# Reading an Antibody Interface on U-box Domain-Containing Protein 6, Edit by Edit

The target is U-box domain-containing protein 6 from asterids, possibly a single domain of it. The binder is an antibody Fv, a VH paired with a VL, numbered sequentially along each chain. All structures and all outcomes here are computed by a prediction model; no assay has measured binding.

Target sequence: MCKSLCAMYVKVLAIFPDLEAARPRSTSGIQALCALHIALEKTKNVLQHCAIVVNFIWYAITGDSVVLKFEKARCALEDSLRRVEDIVPQAIGGQIAEILVELGRIEFSLDPVEKQIGDEIIALLQQGRNFSSSNDNKA

Starting design: VH: QVQLVESGGGVVQPGRSLRLSCAASGFTFSDYEMHWIRQSPGKGLEWVAIIYRNESKKYYADSVKGRFTISRDNSKNTLYLQMNSLRAEDTAVYYCAKGLGEGSADNDGMDVWGQGTTVTVSS VL: DIQMTQSPSTLSTSVGDRVTITCRASQSVLRFLAWYQQKPGKAPKLLIYKASSLHSGVPSRFSGSGSGTEFTLTISSLQPDDFATYYCQQLLDNNTFGQGTKLEIK

Predicted complex (target, then binder):
Amino acid sequence: MCKSLCAMYVKVLAIFPDLEAARPRSTSGIQALCALHIALEKTKNVLQHCAIVVNFIWYAITGDSVVLKFEKARCALEDSLRRVEDIVPQAIGGQIAEILVELGRIEFSLDPVEKQIGDEIIALLQQGRNFSSSNDNKA
Amino acid sequence: QVQLVESGGGVVQPGRSLRLSCAASGFTFSDYEMHWIRQSPGKGLEWVAIIYRNESKKYYADSVKGRFTISRDNSKNTLYLQMNSLRAEDTAVYYCAKGLGEGSADNDGMDVWGQGTTVTVSS
Amino acid sequence: DIQMTQSPSTLSTSVGDRVTITCRASQSVLRFLAWYQQKPGKAPKLLIYKASSLHSGVPSRFSGSGSGTEFTLTISSLQPDDFATYYCQQLLDNNTFGQGTKLEIK
Repeated sequence: MCKSLCAMYVKVLAIFPDLEAARPRSTSGIQALCALHIALEKTKNVLQHCAIVVNFIWYAITGDSVVLKFEKARCALEDSLRRVEDIVPQAIGGQIAEILVELGRIEFSLDPVEKQIGDEIIALLQQGRNFSSSNDNKA
Repeated sequence: QVQLVESGGGVVQPGRSLRLSCAASGFTFSDYEMHWIRQSPGKGLEWVAIIYRNESKKYYADSVKGRFTISRDNSKNTLYLQMNSLRAEDTAVYYCAKGLGEGSADNDGMDVWGQGTTVTVSS
Repeated sequence: DIQMTQSPSTLSTSVGDRVTITCRASQSVLRFLAWYQQKPGKAPKLLIYKASSLHSGVPSRFSGSGSGTEFTLTISSLQPDDFATYYCQQLLDNNTFGQGTKLEIK
């Protein structure tokens, strides 16, 4: 999940200076770039978890919410890129169209090993909670 | 040995149609944007059309919009230009060219060109 | 459409000279500019992309500079193989070429 989304984030960052330089100076053009900037910040925040917390721990604590965070970041990028695509010159619009195709192809899921480890951690945490409740009753 | 070979040029009357082909070899065709360019003594070099990877986007010069259609068949490593409603001013040598390919969908220039095919539109 | 105007149209020069060719855009094309060399009977050859990046295999005596609306191609010491016609092309929108600069032996 992290590697695929990071690759797309880097591609959008690489074209962003040209996007900003080439956009119309209209209110709608400024709003479109602001929306893209917000989407990039959301994506950056999701990717920062990859550097701090491994996916199976994140999954174990929160369930499937890690996959949902990745899907939300992708959707925000897609929506903002579509708005910008229509208001930029051909060179930049072509680059955006290619990024949108690549974004749509990404599948976000825990790999089988990550899911298995996460499921084992969830089971241990639930087992520990049951033991804690049992010990309180013995007291 | 990146190579592009154009074919399908000829002499045609105004108002007729012609289809150009460009056979590509020596590179992964589906990874690159592709162009058509034409050259005539009266107008010099004139960019005609671009098609991005996987047909994600197509753009045309204003002089050919509505009359010419760029397309590609990635399974055959072939680029096409369908030219309808031909005019005398369409007379030129037509080149296909490979985009430079640095990064996805970069429009930085055309690094490999074919030898050209000649289209003459005259009565 | 973005018009590209090259100057001079023809330049007579000698081997060893420093040559400068200019290209002016009717509106900003940012860094989206390429330079090509063409010899009679042959397709153009890419020299410079992104205004200043030297394409693989092109001699280091060629250099490009500029951004926005003004661009230059420089040949630091002209060689016999460099007599040709040179074209700029903007690649921001509609990908228009300049009219060409013919470099001739003096």

## The site

The target surface is mostly helical. It mixes acidic residues (Asp18, Glu85, Glu98, Glu102) with small ones (Ala21, Ala91, Gly94, Ala97), the polar Gln90 and Gln95, and a loop carrying Pro89.

In the starting design, VH Arg53 and Lys57 form salt bridges with the acidic residues, as VL Arg31 does with Asp18. VL Leu92 lies against Pro89, while VL Asp93 and Asn94 hydrogen-bond to Gln90. In each round, edits are made to the incumbent, the best design so far.

## Round 1: VH Tyr52 to Trp, VH Asn54 to His

Both residues sit in CDR-H2. Tyr52 rests on target Gly94, and Asn54 only grazes Arg105. The pair is predicted to be beneficial, so it becomes the incumbent. Trp52 now reaches Gln95 and Glu98 as well as Gly94, and His54 lies against Glu98 and Val101. Larger aromatic side chains probably cover more of this surface, though the two contributions cannot be separated.

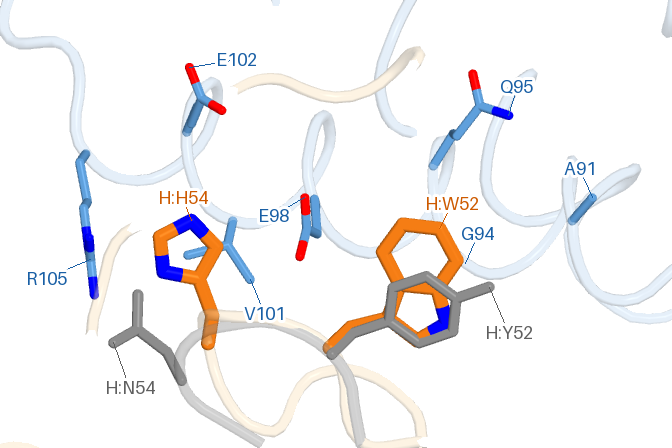
VH Tyr52 to Trp and Asn54 to His beside target Gly94, Gln95, Glu98 and Val101, with old side chains gray, new ones orange and target residues blue. These views use one predicted model apiece and draw its polar contacts as dashes; the text goes by what most predictions agree on, which may be fewer bonds.

## Round 2: VH Asn107 to Asp, VL Phe32 to Tyr

VH Asn107, in CDR-H3, touches target Ala91. VL Phe32, in CDR-L1, touches Ala91 and Asp18. The double edit is predicted to be strongly deleterious, and the incumbent stays. The model offers no placement it trusts for either new residue, so contacts cannot explain the drop. One edit adds a negative charge and the other a hydroxyl; this round does not say which matters.

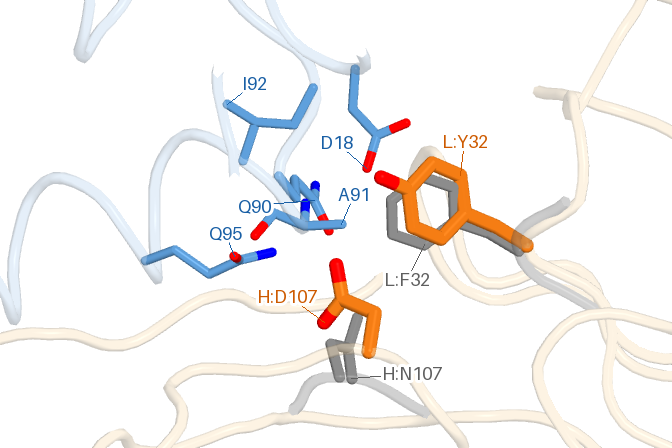
VL Phe32 to Tyr and VH Asn107 to Asp near target Asp18, Gln90 and Ala91, with the variant laid onto the earlier design's pose.

## Round 3: VL Leu30 to Lys, VL Asn94 to His

Leu30, in CDR-L1, nestles against target Asp18 and Ala21. Asn94, in CDR-L3, hydrogen-bonds to Gln90, partly through its own backbone. Predicted affinity decreases by a large margin, and the incumbent is retained. Neither replacement has a reliable pose. Lys may be a poor substitute for a greasy side chain beside Ala21, but His94 could equally be at fault.

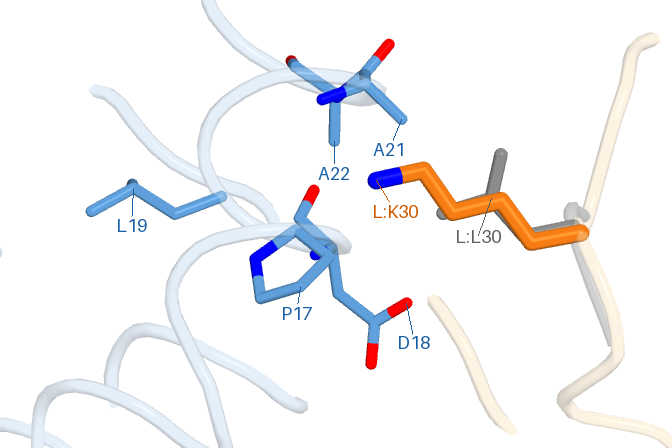
VL Leu30 to Lys near target Asp18, Ala21 and Ala22, with the variant laid onto the earlier design's pose.

## Round 4: VH Ser56 to Lys, VL Leu92 to Ser

VH Ser56, in CDR-H2, sits on target Ala97. VL Leu92, in CDR-L3, covers Pro89 and shares backbone hydrogen bonds with Gln90 and Ala91. By the model, this variant is far less likely to bind, and it is set aside. Again no trustworthy pose emerges. Ser92 is small and polar, so it probably gives Pro89 less greasy cover; the effect of Lys56 remains unknown.

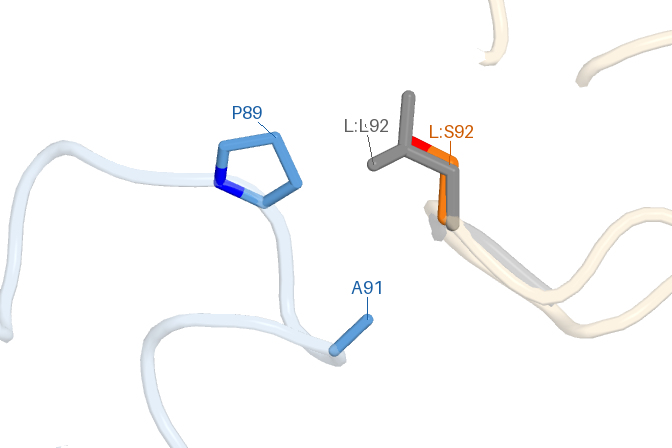
VL Leu92 to Ser beside target Pro89 and Ala91.

## Round 5: VH Glu33 to Ile, VH Ala105 to Ile

Glu33, in CDR-H1, has no lasting contact with the target. Ala105, in CDR-H3, merely brushes Gln95. Together the edits are expected to enhance affinity greatly, and the result is the new incumbent. Ile105 settles against Gln95, Glu98 and Ile99, while Ile33 still makes no steady contact. Nearby, Ser56 gains a hydrogen bond to Glu98, and Asp106 gains one to Gln95. Added greasy surface at 105 is a plausible contributor, as is the loss of a negative charge at 33 from a binder facing an acidic site.

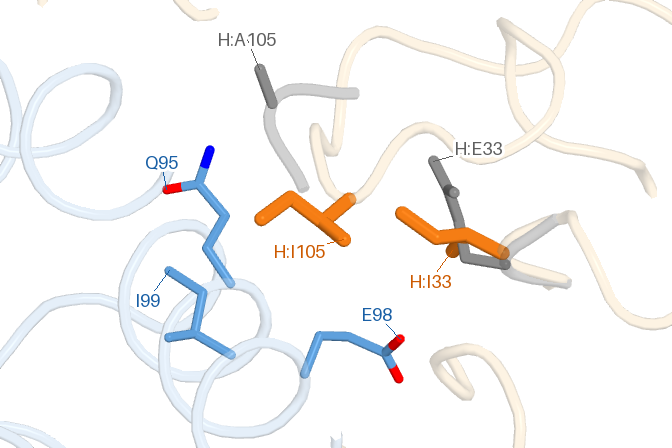
VH Ala105 to Ile and Glu33 to Ile near target Gln95, Glu98 and Ile99, with the old binder laid onto the new pose.

## Round 6: VH Tyr59 to Phe, VH Ile105 to Val

Tyr59, in CDR-H2, leans on target Gln90; Ile105 covers Gln95, Glu98 and Ile99. The pair is predicted to be deleterious, and the incumbent holds. Phe59 keeps its contact with Gln90, but Val105 no longer reaches Ile99, and Asn107 loses Ala91. The shorter side chain at 105 or the missing hydroxyl at 59 could be responsible.

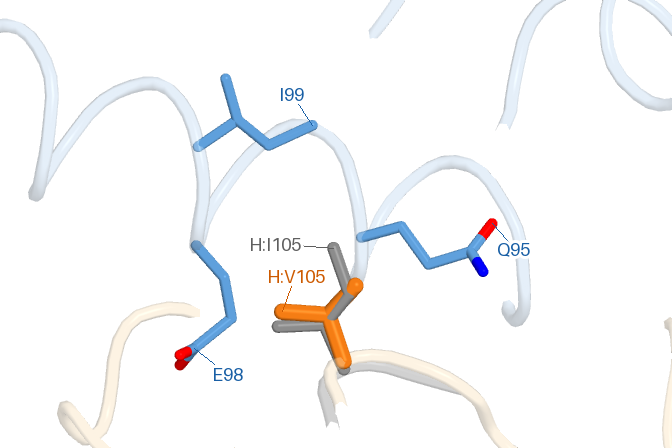
VH Ile105 to Val beside target Gln95, Glu98 and Ile99.

## Round 7: VH Ile105 to Ala, VL Arg31 to His

Ile105 makes the contacts just described, and VL Arg31, in CDR-L1, forms a salt bridge with target Asp18. The combination is predicted to be neutral, so nothing is carried forward. Ala105 still touches Gln95 and Glu98, but His31 has no steady partner. The salt bridge therefore seems dispensable in this pairing. Since even Ala105 is tolerated here, Phe59 becomes the likelier culprit in round 6.

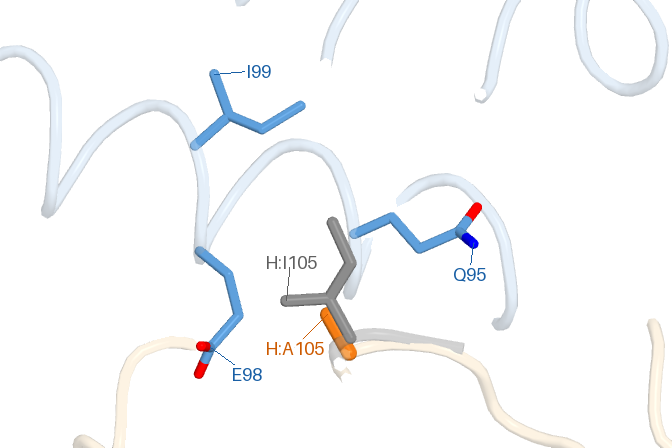
VH Ile105 to Ala beside target Gln95, Glu98 and Ile99.

## Round 8: VH Tyr59 to Trp, VL Arg31 to Ile

Tyr59 rests on target Gln90, and Arg31 pairs with Asp18. This time predicted affinity falls sharply, and the incumbent remains. Trp59 still meets Gln90, while Ile31 loses the salt bridge and Asn107 drifts off Ala91. His31 also lacked that bridge without a predicted penalty, so its loss alone is a weak explanation. The bulk of Trp59 may be a poor fit, though Ile31 is not cleared.

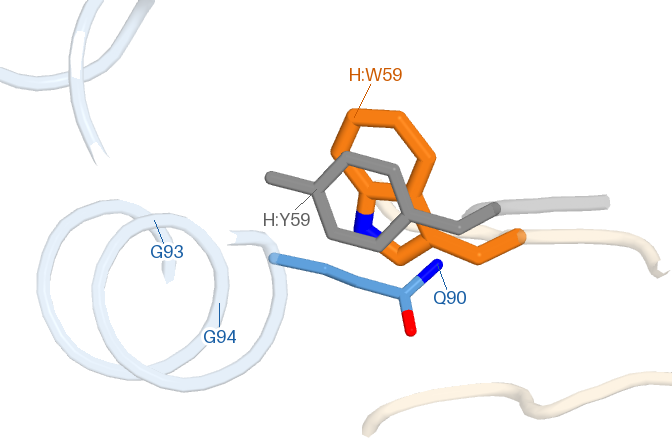
VH Tyr59 to Trp near target Gln90, Gly93 and Gly94.

## Round 9: VL Leu92 to His, VL Asp93 to Trp

Leu92 covers target Pro89 and bonds through its backbone to Gln90 and Ala91. The Asp93 side chain hydrogen-bonds to the backbone of Gln90. The model considers the variant much less likely to bind, and it is dropped. His92 and Trp93 both touch Pro89, yet the Asp93 side-chain bond is gone, as are the Asn94 backbone bond to Gln90 and the Phe32 contact with Ala91. Replacing a small acid with a bulky aromatic probably disturbs this loop.

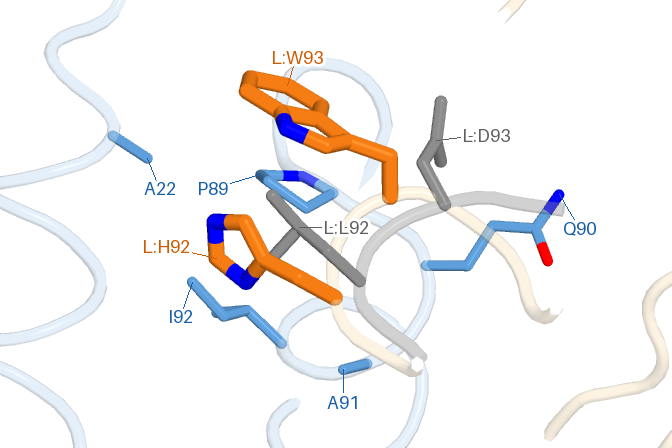
VL Leu92 to His and Asp93 to Trp near target Pro89, Gln90 and Ala91.

## Round 10: VH Asn107 to Gly, VL Asp93 to Ser

Asn107 touches target Ala91, and Asp93 holds the backbone of Gln90 while resting on Pro89. A large loss of affinity is predicted, leaving the incumbent in place. Gly107 has no lasting contact, and Ser93 just skims Gln90. Contacts from Trp52 to Ala91 and Ile105 to Ile99 also vanish. Ser, shorter and uncharged, appears unable to replace Asp93, but Gly107 may share the blame.

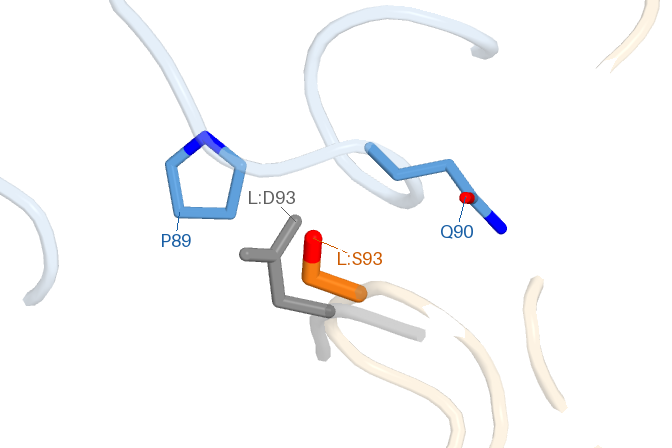
VL Asp93 to Ser beside target Pro89 and Gln90.

## Round 11: VH Ser56 to Ala, VH Asp106 to Tyr

Ser56 sits on target Ala97 and hydrogen-bonds to Glu98; Asp106, in CDR-H3, hydrogen-bonds to Gln95. Predicted affinity barely moves, and the incumbent is kept. Ala56 lies against Ala97 and Glu98, and Tyr106 against Ile15 and Gln95. New surface contact may offset the lost hydrogen bonds.

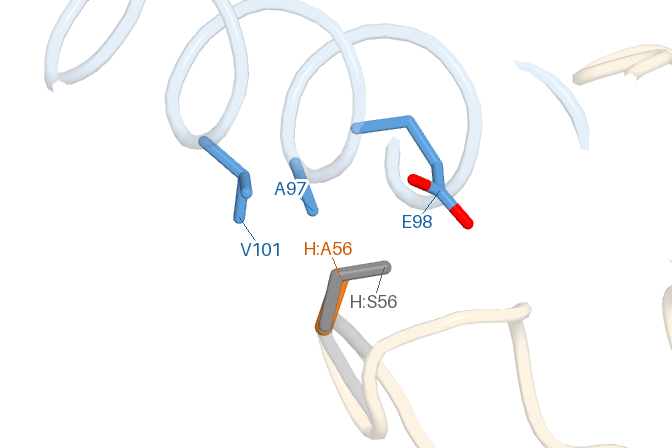
VH Ser56 to Ala near target Ala97, Glu98 and Val101.

## Round 12: VH Ser56 to Leu, VL Leu91 to Ile

Ser56 has the contacts given in round 11, while VL Leu91, in CDR-L3, hardly meets target Ala91. The pair is expected to reduce affinity, and the incumbent survives. Leu56 finds no stable contact, and Ile91 behaves much as Leu91 did. Leu is probably too large for a spot where Ala is accepted, although Ile91 cannot be excluded.

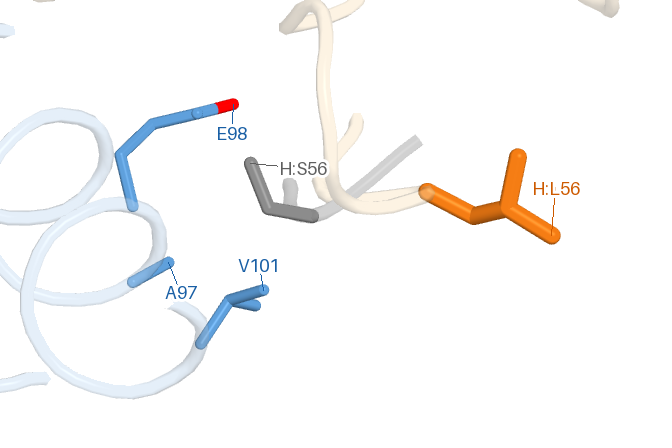
VH Ser56 to Leu near target Ala97, Glu98 and Val101.

## Round 13: VH Trp52 to Tyr, VH His54 to Asn

This round restores both original residues from round 1. Trp52 covers target Ala91, Gly94 and Glu98; His54 barely reaches Arg105. The reversal is predicted to be neutral, and the incumbent is unchanged. Tyr52 gives up Ala91, but Tyr59 now hydrogen-bonds to the backbones of Gln90 and Gly94, which may compensate. The benefit seen in round 1 thus seems to depend on the rest of the design.

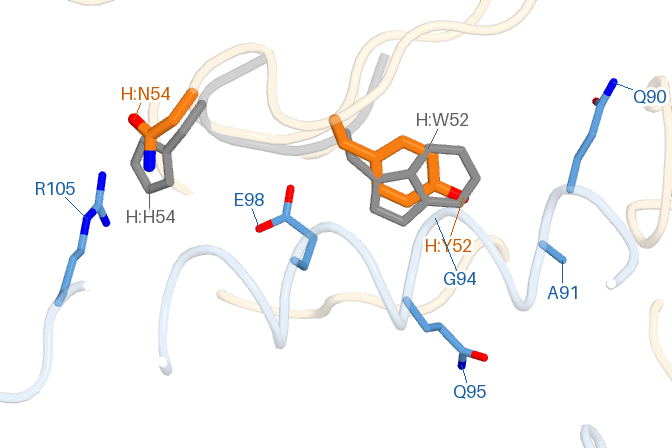
VH Trp52 to Tyr and His54 to Asn near target Ala91, Gly94, Glu98 and Arg105.

## Round 14: VH Asp106 to Ser, VL Leu92 to Pro

Asp106 hydrogen-bonds to target Gln95. Leu92 covers Pro89 and bonds through its backbone to Gln90 and Ala91. The outcome is predicted to be severely deleterious, and the incumbent stands. Neither new residue is placed with confidence. Pro lacks a backbone N-H, so it may upset the hydrogen bonding at 92; Ser106 is a second possible cause.

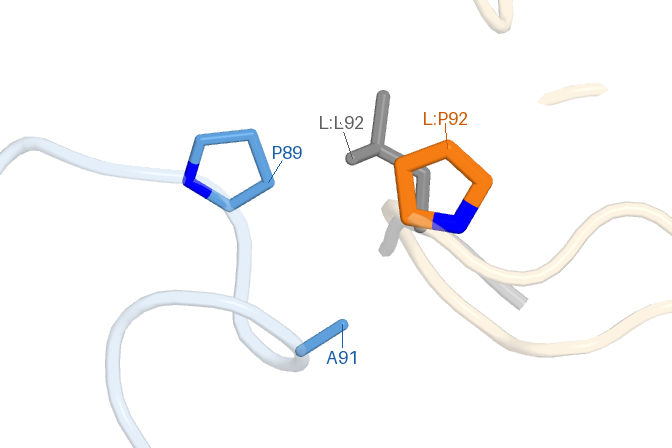
VL Leu92 to Pro beside target Pro89 and Ala91.

## Round 15: VH Trp52 to Tyr, VH Ile105 to Ser

Trp52 spans target Ala91, Gly94 and Glu98, and Ile105 covers Gln95, Glu98 and Ile99. By the model, the variant is about as likely to bind as the incumbent, which is retained. Tyr52 keeps Gly94 and Glu98, Ser105 keeps Gln95 and Glu98, and Tyr59 gains a bond to the Gly94 backbone. That gain may balance the smaller contact surface.

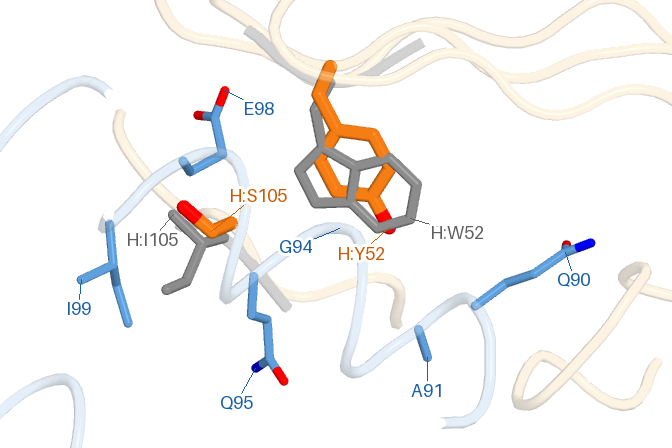
VH Trp52 to Tyr and Ile105 to Ser near target Gly94, Gln95, Glu98 and Ile99.

## Round 16: VH Ser56 to Ala, VL Phe32 to Tyr

Ser56 sits on target Ala97 with a hydrogen bond to Glu98, and Phe32 lies against Asp18 and Ala91. No real change in affinity is predicted, and the incumbent stays. Ala56 touches Ala97 and Glu98; Tyr32 keeps both of its contacts and adds a hydrogen bond to Asp18. Because Tyr32 is tolerated here, Asp107 looks the likelier cause of the collapse in round 2.

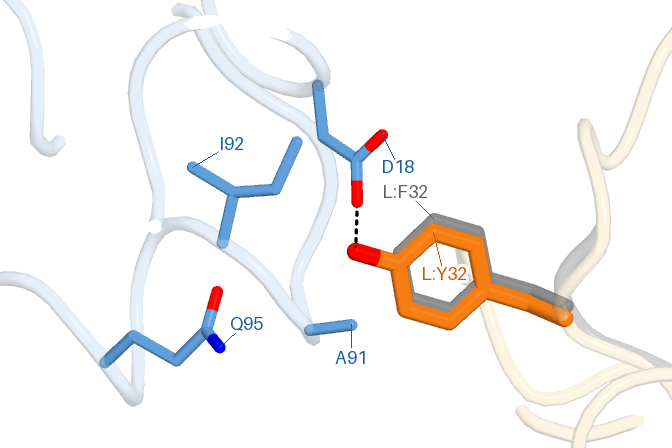
VL Phe32 to Tyr near target Asp18 and Ala91.

## The final design

The best design overall is the round 5 incumbent, which carries VH Ile33, Trp52, His54 and Ile105. It is predicted to be far better than the start, with moderate confidence in its interface.

Final design: VH: QVQLVESGGGVVQPGRSLRLSCAASGFTFSDYIMHWIRQSPGKGLEWVAIIWRHESKKYYADSVKGRFTISRDNSKNTLYLQMNSLRAEDTAVYYCAKGLGEGSIDNDGMDVWGQGTTVTVSS VL: DIQMTQSPSTLSTSVGDRVTITCRASQSVLRFLAWYQQKPGKAPKLLIYKASSLHSGVPSRFSGSGSGTEFTLTISSLQPDDFATYYCQQLLDNNTFGQGTKLEIK

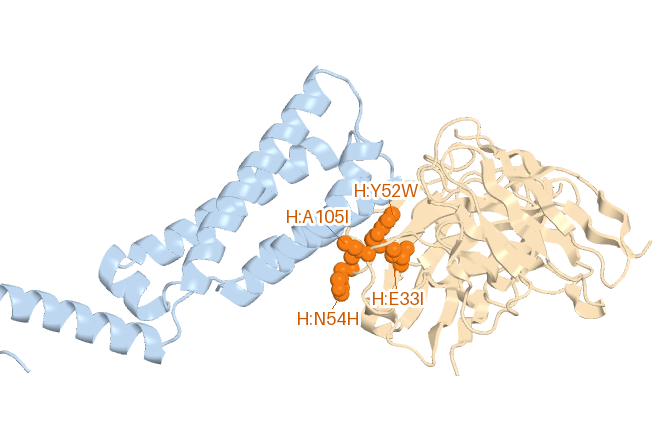
The whole final complex, with the target pale blue, the binder pale orange, and the side chains that differ from the start shown as orange spheres.

## What this target wants from a binder

The predictions favor leaving the VL CDR-L3 loop alone. Leu92 gives target Pro89 a greasy partner, and Asp93 holds the Gln90 backbone. Every variant at either position is predicted to be far worse, though always alongside another edit. Leu30 and Asn94 also look worth keeping, on the evidence of one shared round.

On VH, position 59 favors Tyr over Phe or Trp, and position 107 favors Asn over Asp or Gly, again with partners involved. Position 56 wants something small: Ser and Ala are interchangeable, while the variants with Leu or Lys do worse.

Other positions are more forgiving. Trp or Tyr serves at VH 52, and Phe or Tyr at VL 32. VH 105 accepts Ile, Ala or Ser in the final background, so the large gain of round 5 may owe much to replacing Glu33, an edit never tested alone. VL Arg31 can become His at no predicted cost, but Ile there is doubtful.

VH Arg53 and Lys57 were never varied. Their salt bridges with target Glu98, Glu102 and Glu85 suit an acidic surface, so keeping positive charge there is sensible but untested. Above all, the predictions caution against bulk at VH 56 and against disturbing the loop that grips Pro89 and Gln90.